Nanobody mutations against a Clostridium transcriptional regulator

The target was a helix-turn-helix transcriptional regulator from Clostridium.

Target sequence: MLLGEKLLDLRKKEGLSQEDVADKLGVSRQTVSKWETGQTVPELAKVKLLSQLYNISYDYLIVEVILVEMLQALK

Starting nanobody, numbered sequentially rather than by an antibody scheme: EVQLVESGGGLVQPGRSLTLSCAASGFTISGWVMGWYRQAPGKQRELVAAIYRGVTYYADSVKGRFTISRDNAKNSIYLQMNSLRPEDTALYYCAAYDLETEQPYWGQGTQVTVSS

A model of the two together, with the target as the first chain:
Amino acid sequence: MLLGEKLLDLRKKEGLSQEDVADKLGVSRQTVSKWETGQTVPELAKVKLLSQLYNISYDYLIVEVILVEMLQALK
Amino acid sequence: EVQLVESGGGLVQPGRSLTLSCAASGFTISGWVMGWYRQAPGKQRELVAAIYRGVTYYADSVKGRFTISRDNAKNSIYLQMNSLRPEDTALYYCAAYDLETEQPYWGQGTQVTVSS
């Protein structure tokens, strides 16, 4: 499962809208949408907040974020 | 100062197994995100597997066939590759990420070729 699809699934599992997540993290709804479609990767600073909001392990989420970020840094 | 040296690549027949090793120096792997990526000719580099503390991650294409492991005493990670297929043919890279400095590091790669 791609990172963006996982973030979407986690959000829906918690019953949150993209606007809800955006408000809680201090970002735009467009930013959340770009994360979920795989256009951008969440900043490391946001990963802790996302793990808390989605009630999942930080270690579990940070691994996936870093792995995608490393691929994007190649370009 | 940070170095990652992959080894264990080679030519193997489909269905066989191979173990890759990555020896790290210049840092202690226990606090870093460690992983394996691969790149086939003409394709983009892709994630294979990763390990961070007690968490492992695998790409869907290798789940159930590949296993990443870590040996902190040897400051090394490994990739056990079972049931190899021709589409696993690629240059395999060890990768490391320092969460404190947010800096990525890459090895030079080891070639795995799966062919009859």

Every structure and every verdict on binding came from computed predictions, not from measurement.

1. The R53Y mutant was predicted to bind more loosely than its parent, the starting nanobody. In CDR2, R53 had rested against target D59 and formed a salt bridge with it, whereas the tyrosine found no lasting partner. Losing touch with D59 was the probable cost, since a rigid ring cannot adjust its reach as a flexible chain can. The mutation was dropped.

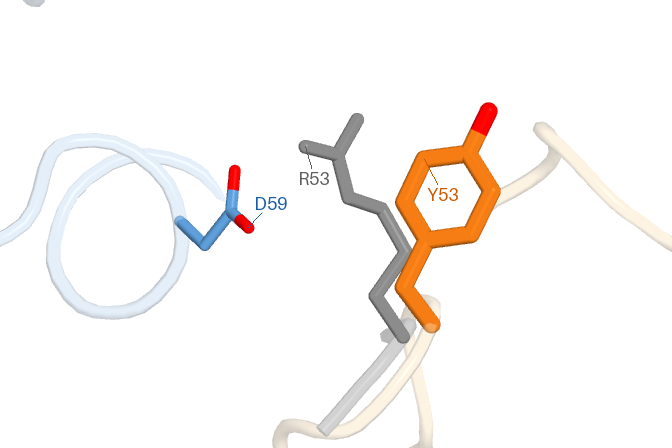
R53Y beside target D59, with the old side chain in gray, the new one in orange and the target in blue. Dashes in these pictures mark polar contacts in a single prediction; only those that persist from model to model count as bonds in the text.

2. For T56S, also in CDR2, the takeaway was that predicted binding held steady. Neither threonine nor serine made a persistent contact with the target, so the missing methyl group presumably mattered little. Binder R53 lost its close packing against target D59 but retained the salt bridge. The parent was kept.

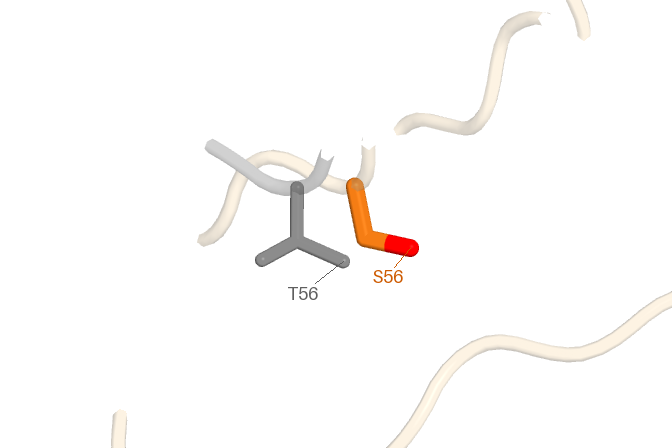
T56S, with no target residue near enough to be drawn.

3. The E102Y mutant looked like a step backward in the prediction. This CDR3 glutamate had leaned on target L44, and the tyrosine did the same. An aromatic ring might seem the more natural neighbor for a leucine, but it added no new partner. The contacts did not explain the decline, and E102 stayed.

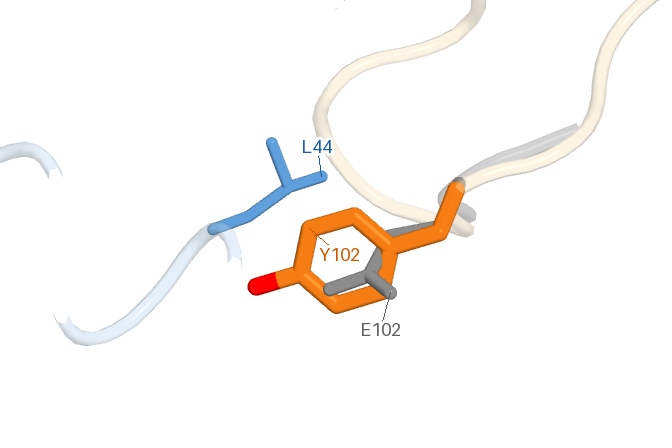
E102Y shown with target L44.

4. The modeled complex suggested that E102K loosened binding relative to the parent. The lysine only grazed target L44, and two other CDR3 contacts disappeared: binder Y97 with target L44, and binder L99 with target I62. Reversing the charge may have disturbed the way the loop sat on this hydrophobic patch. The mutant was set aside.

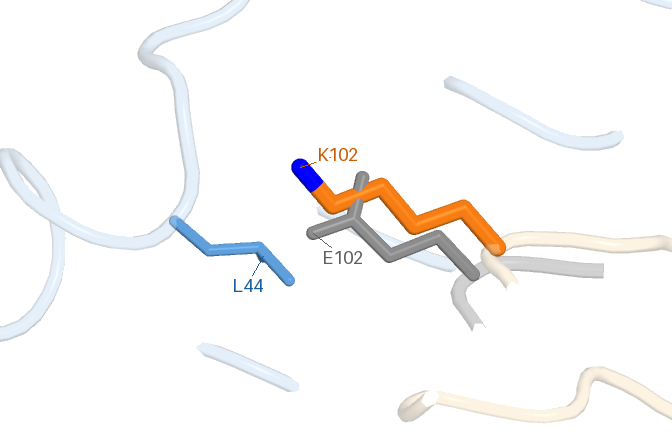
E102K shown with target L44.

5. Carrying E102W, the predicted complex appeared less stable than the parent. The tryptophan reached beyond target L44 to I66 and E69, while binder Y97 lost its own contact with L44. Touching more of the target had therefore not helped. With tyrosine, lysine and tryptophan all behind it, glutamate seemed to suit this loop through its size or charge, and it was retained.

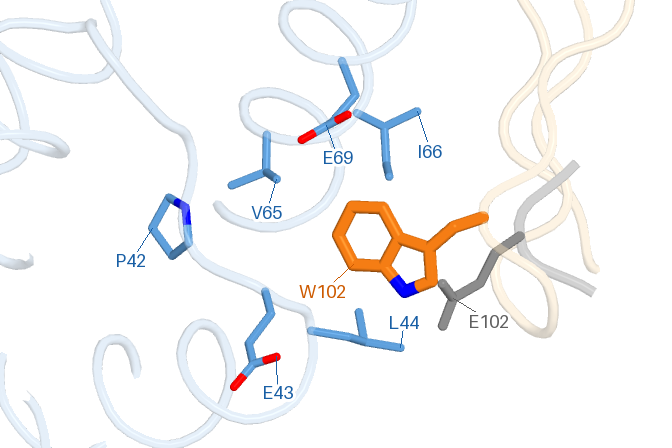
E102W among target residues including L44, I66 and E69.

6. The L99W mutant was predicted to bind far more loosely than the parent. In CDR3, L99 had nestled against target I62 and I66, a good match of aliphatic side chains. With tryptophan, the nanobody could not be placed reliably on the target, leaving no new contacts to interpret. The indole was plausibly too large for the site, and leucine stayed.

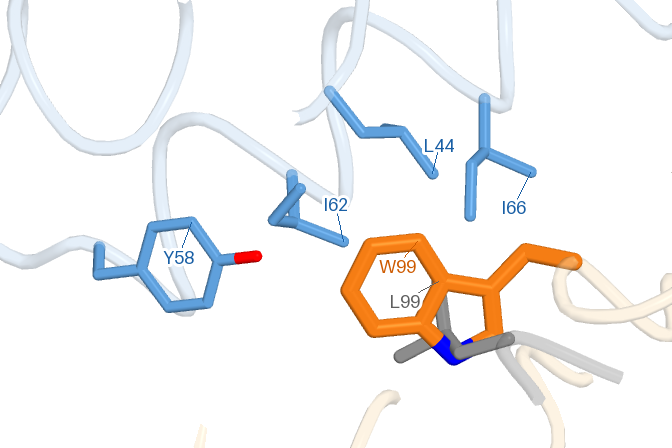
L99W with target L44, Y58, I62 and I66.

7. For A95D together with Y97I, the takeaway was that predicted binding deteriorated sharply. These CDR3 residues had both touched target M70, and Y97 had also covered L44 and I66. The mutant gave no trustworthy binding arrangement. Burying a carboxylate beside methionine could have been costly, as could removing the broad ring, but the two effects could not be separated. Both mutations were discarded.

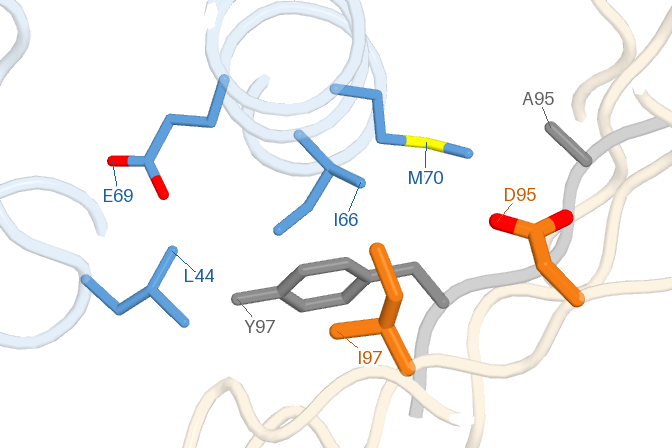
A95D and Y97I with target L44, I66, E69 and M70.

8. The P104F mutant looked like a large step backward in the model. The CDR3 proline had lain against target M70, and with phenylalanine the position of the whole nanobody became uncertain. Proline is compact and restricts the backbone, so added bulk, an altered loop shape or both may have been responsible. The parent was unchanged.

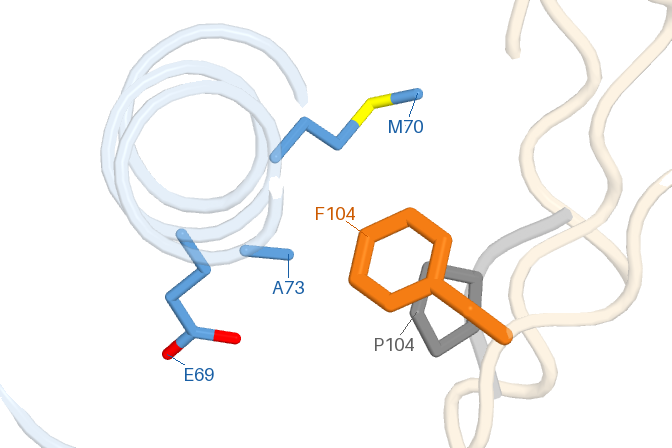
P104F with target E69, M70 and A73.

9. The modeled complex suggested that Y105L left binding essentially unchanged. At this end of CDR3, tyrosine and leucine alike merely brushed target M70. Although it directly followed P104, the position appeared too peripheral for the loss of the ring to matter. The mutation was not carried forward.

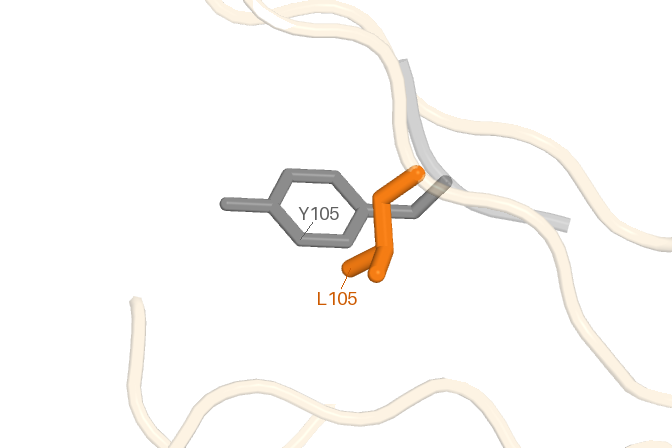
Y105L, with no target residue near enough to be drawn.

10. Carrying Y57Q, the predicted complex appeared more stable than the parent. The CDR2 tyrosine had rested on target E64 and L67. Glutamine kept L67, reached V63 and made a hydrogen bond to E64, which suggested that this acidic residue rewarded a well-placed donor. Elsewhere, binder P104 gained target A73, while binder R53 and A95 no longer packed against D59 and M70, respectively. This mutant became the parent.

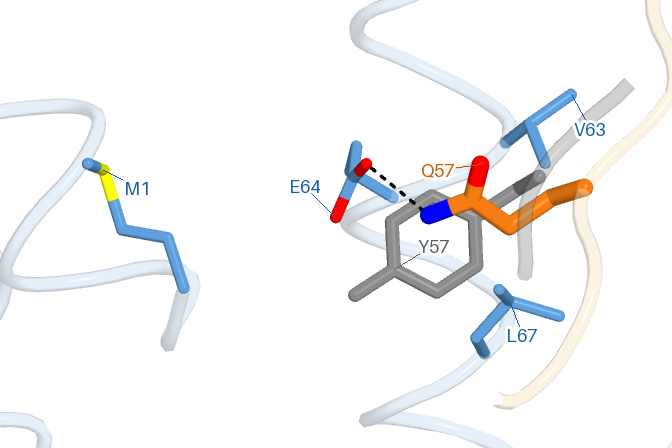
Y57Q with target M1, V63, E64 and L67.

11. The A50M mutant was predicted to bind more tightly than the new parent. Alanine at this CDR2 position had reached only target L67, whereas methionine spanned V63, I66 and L67. Residues three or four apart share a face of a helix, and the long, flexible, nonpolar side chain probably filled space over that face that alanine had left empty. A50M was carried forward with Y57Q.

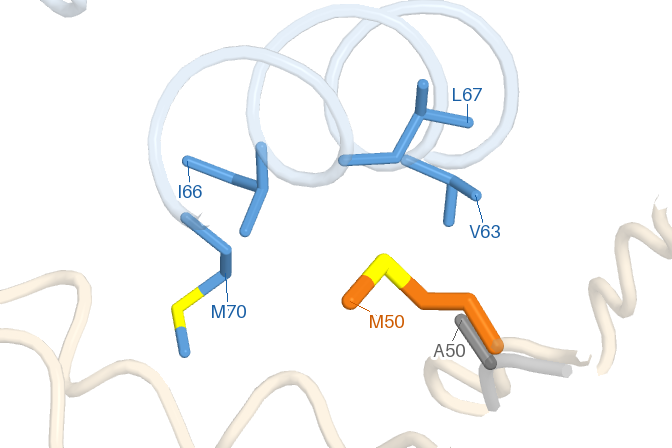
A50M with target V63, I66, L67 and M70.

12. For V33T combined with R53K, the takeaway was a steep fall in predicted binding. In CDR1, threonine still met target I66, but brought a hydroxyl to a hydrophobic contact. The lysine lost the salt bridge to target D59 and scarcely reached it. Framework Y37 also lost its hydrogen bond to the backbone of target L67, and gains by binder Q57 on V63 and Y97 on E69 did not compensate. Neither seemingly conservative mutation could be blamed alone, and both were dropped.

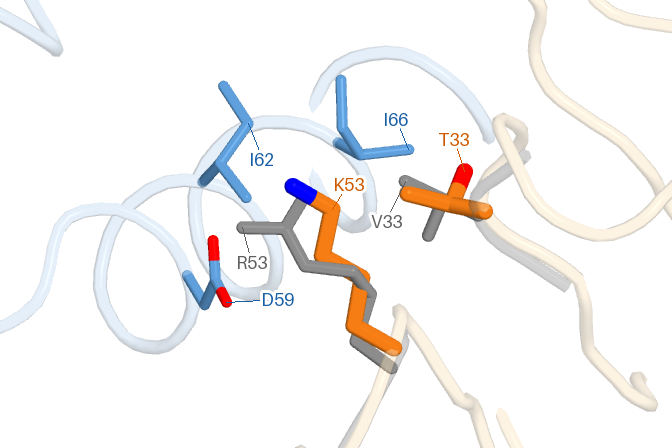
V33T and R53K with target D59, I62 and I66.

13. The I29V mutant looked like a wash in the prediction. This CDR1 position had no consistent contact with the target before or after the mutation. Trimming one carbon from a side chain outside the interface was apparently harmless, but it offered no advantage, so the parent stood.

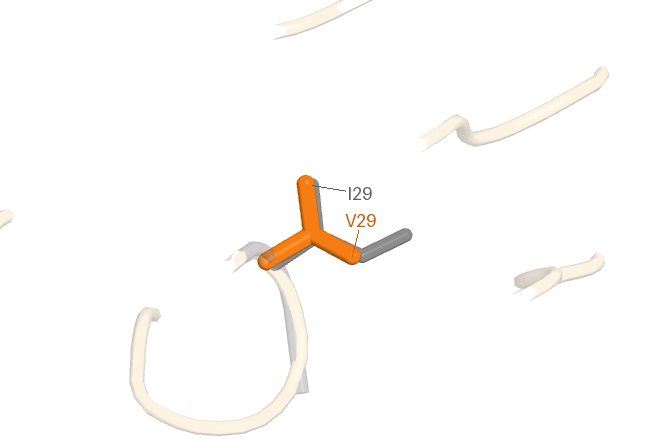
I29V, with no target residue near enough to be drawn.

14. The modeled complex suggested that M50Y greatly loosened binding. Where methionine had fitted closely against target V63, I66 and L67, tyrosine only skimmed V63, I66 and M70. Binder Y97 gained a hydrogen bond to target E69, but the one from Y37 to the L67 backbone was lost. A rigid ring with a polar tip probably could not follow the helix surface as methionine had. M50 was kept.

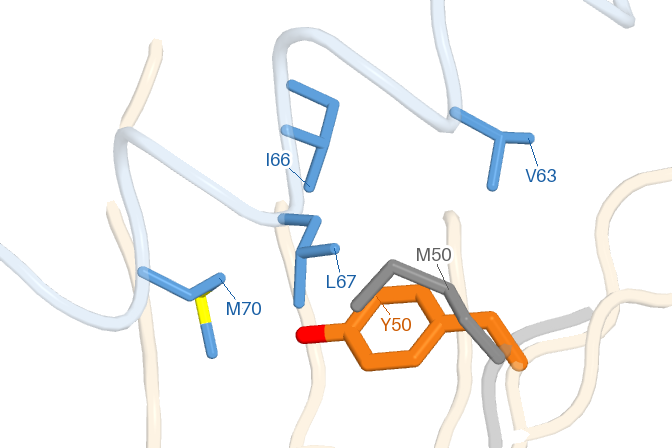
M50Y with target V63, I66, L67 and M70.

15. Carrying Y52F and Q57R, the predicted complex appeared more stable than the parent. In CDR2, F52 covered target D59, I62 and V63 just as tyrosine had. R57 replaced the hydrogen bond to target E64 with a salt bridge and lay along V63, E64 and L67, although it also approached the like charge of target K6. The salt bridge was a plausible source of the gain, but neither mutation was tested alone. Both entered the parent.

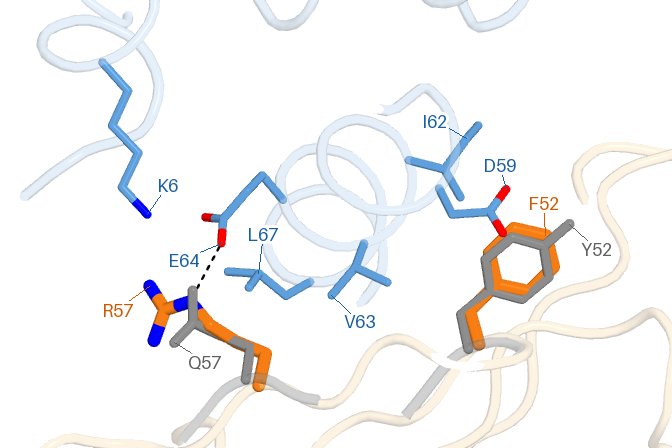
Y52F and Q57R with target K6, D59, I62, V63, E64 and L67.

16. E102Y, tried again on this parent, was predicted to weaken binding. Tyrosine once more preserved the contact with target L44, but binder Y97 lost L44, framework R45 lost target L71, and Y37 lost its hydrogen bond to the L67 backbone. The changes in CDR2 had evidently not made an aromatic residue welcome at this CDR3 position, and glutamate remained.

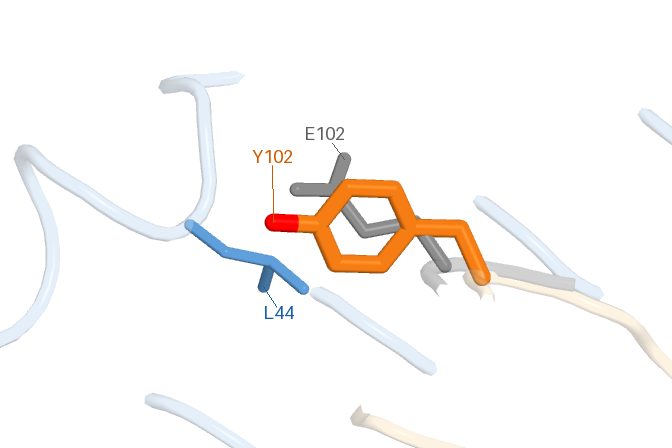
E102Y shown with target L44.

17. For M50F with P104Y, the takeaway was that predicted binding deteriorated severely. F50 kept target V63, I66 and L67 and added M70, while Y104 held M70 but lost A73. The nanobody shifted on the target: framework L47 gained M70, Y37 and R45 both let go of L71, and the Y37 hydrogen bond to L67 broke. The rings may have pushed the framework out of position, though their separate shares were unknown. Neither was kept.

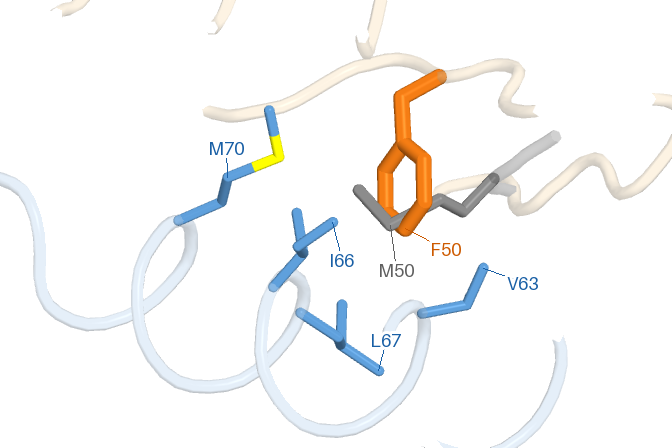
M50F with target V63, I66, L67 and M70.

18. The mutant combining Y97I and P104L looked like a setback in the model. Of target L44, I66 and M70, the isoleucine retained only I66, and L104 kept M70 without A73. Binder Y37 gained target L74 but lost its hydrogen bond to L67, and both Y37 and R45 lost L71. Binder E102 also came near the like-charged target E69. Thinner coverage by CDR3 probably contributed, and the pair was rejected.

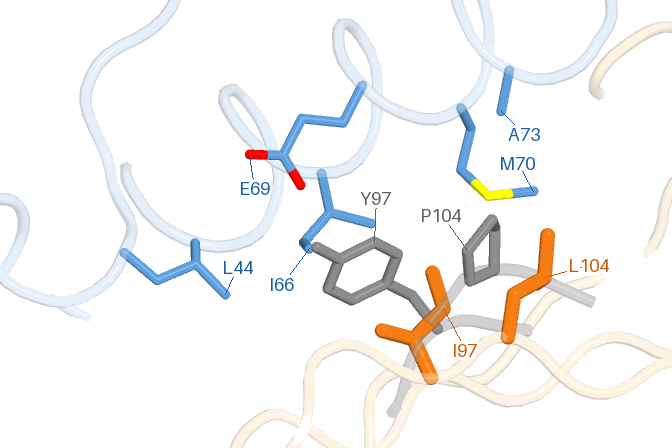
Y97I and P104L with target L44, I66, E69, M70 and A73.

19. The modeled complex suggested that R53Q did not appreciably change binding. Glutamine gave up the salt bridge to target D59 but settled against that residue. Set beside the earlier tyrosine and lysine, which had largely or wholly lost touch with D59, this hinted that staying in contact mattered more than a positive charge. The parent kept R53.

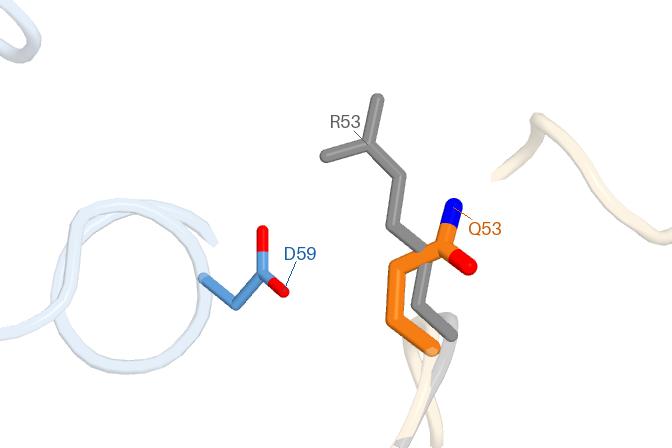
R53Q shown with target D59.

The best design was the mutant from trial 15, which differed from the start by A50M, Y52F and Y57R, the last reached by way of glutamine. It was predicted to bind far better than the starting nanobody, and its interface was modeled with confidence.

Final sequence: EVQLVESGGGLVQPGRSLTLSCAASGFTISGWVMGWYRQAPGKQRELVAMIFRGVTRYADSVKGRFTISRDNAKNSIYLQMNSLRPEDTALYYCAAYDLETEQPYWGQGTQVTVSS

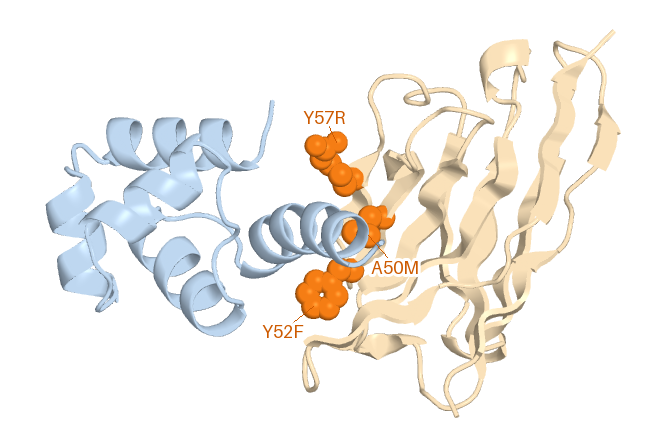
The whole final complex, with the target in pale blue, the binder in pale orange and the side chains that differ from the start as orange spheres.

Overall, the predictions favored close nonpolar coverage of the target's helical surface at I62, V63, I66, L67, M70 and L71, with polar partners for the acidic residues beside it. In CDR2, that meant a flexible methionine at 50, an aromatic ring at 52, and arginine or glutamine at 53 to meet target D59. Position 57 did best with a flexible donor for target E64, either glutamine or, better still when paired with F52, arginine. In CDR3, the favored residues were a broad aromatic Y97, an aliphatic L99, a glutamate at 102 and a compact P104. Binder V33 and V55 and the framework residues Y37, R45, L47 and W106 completed the interface, though none was varied alone.

The predictions disfavored aromatic replacements at binder positions 50, 53, 99, 102 and 104, as well as lysine at 102. The pairs that put a polar group at 33 or 95, or removed the ring at 97, also fared badly. Every mutant seen to lose the hydrogen bond from binder Y37 to the target L67 backbone fell behind its parent, so the favored approach was to fill space and pair charges in CDR2 while leaving that bond and the CDR3 contacts in place.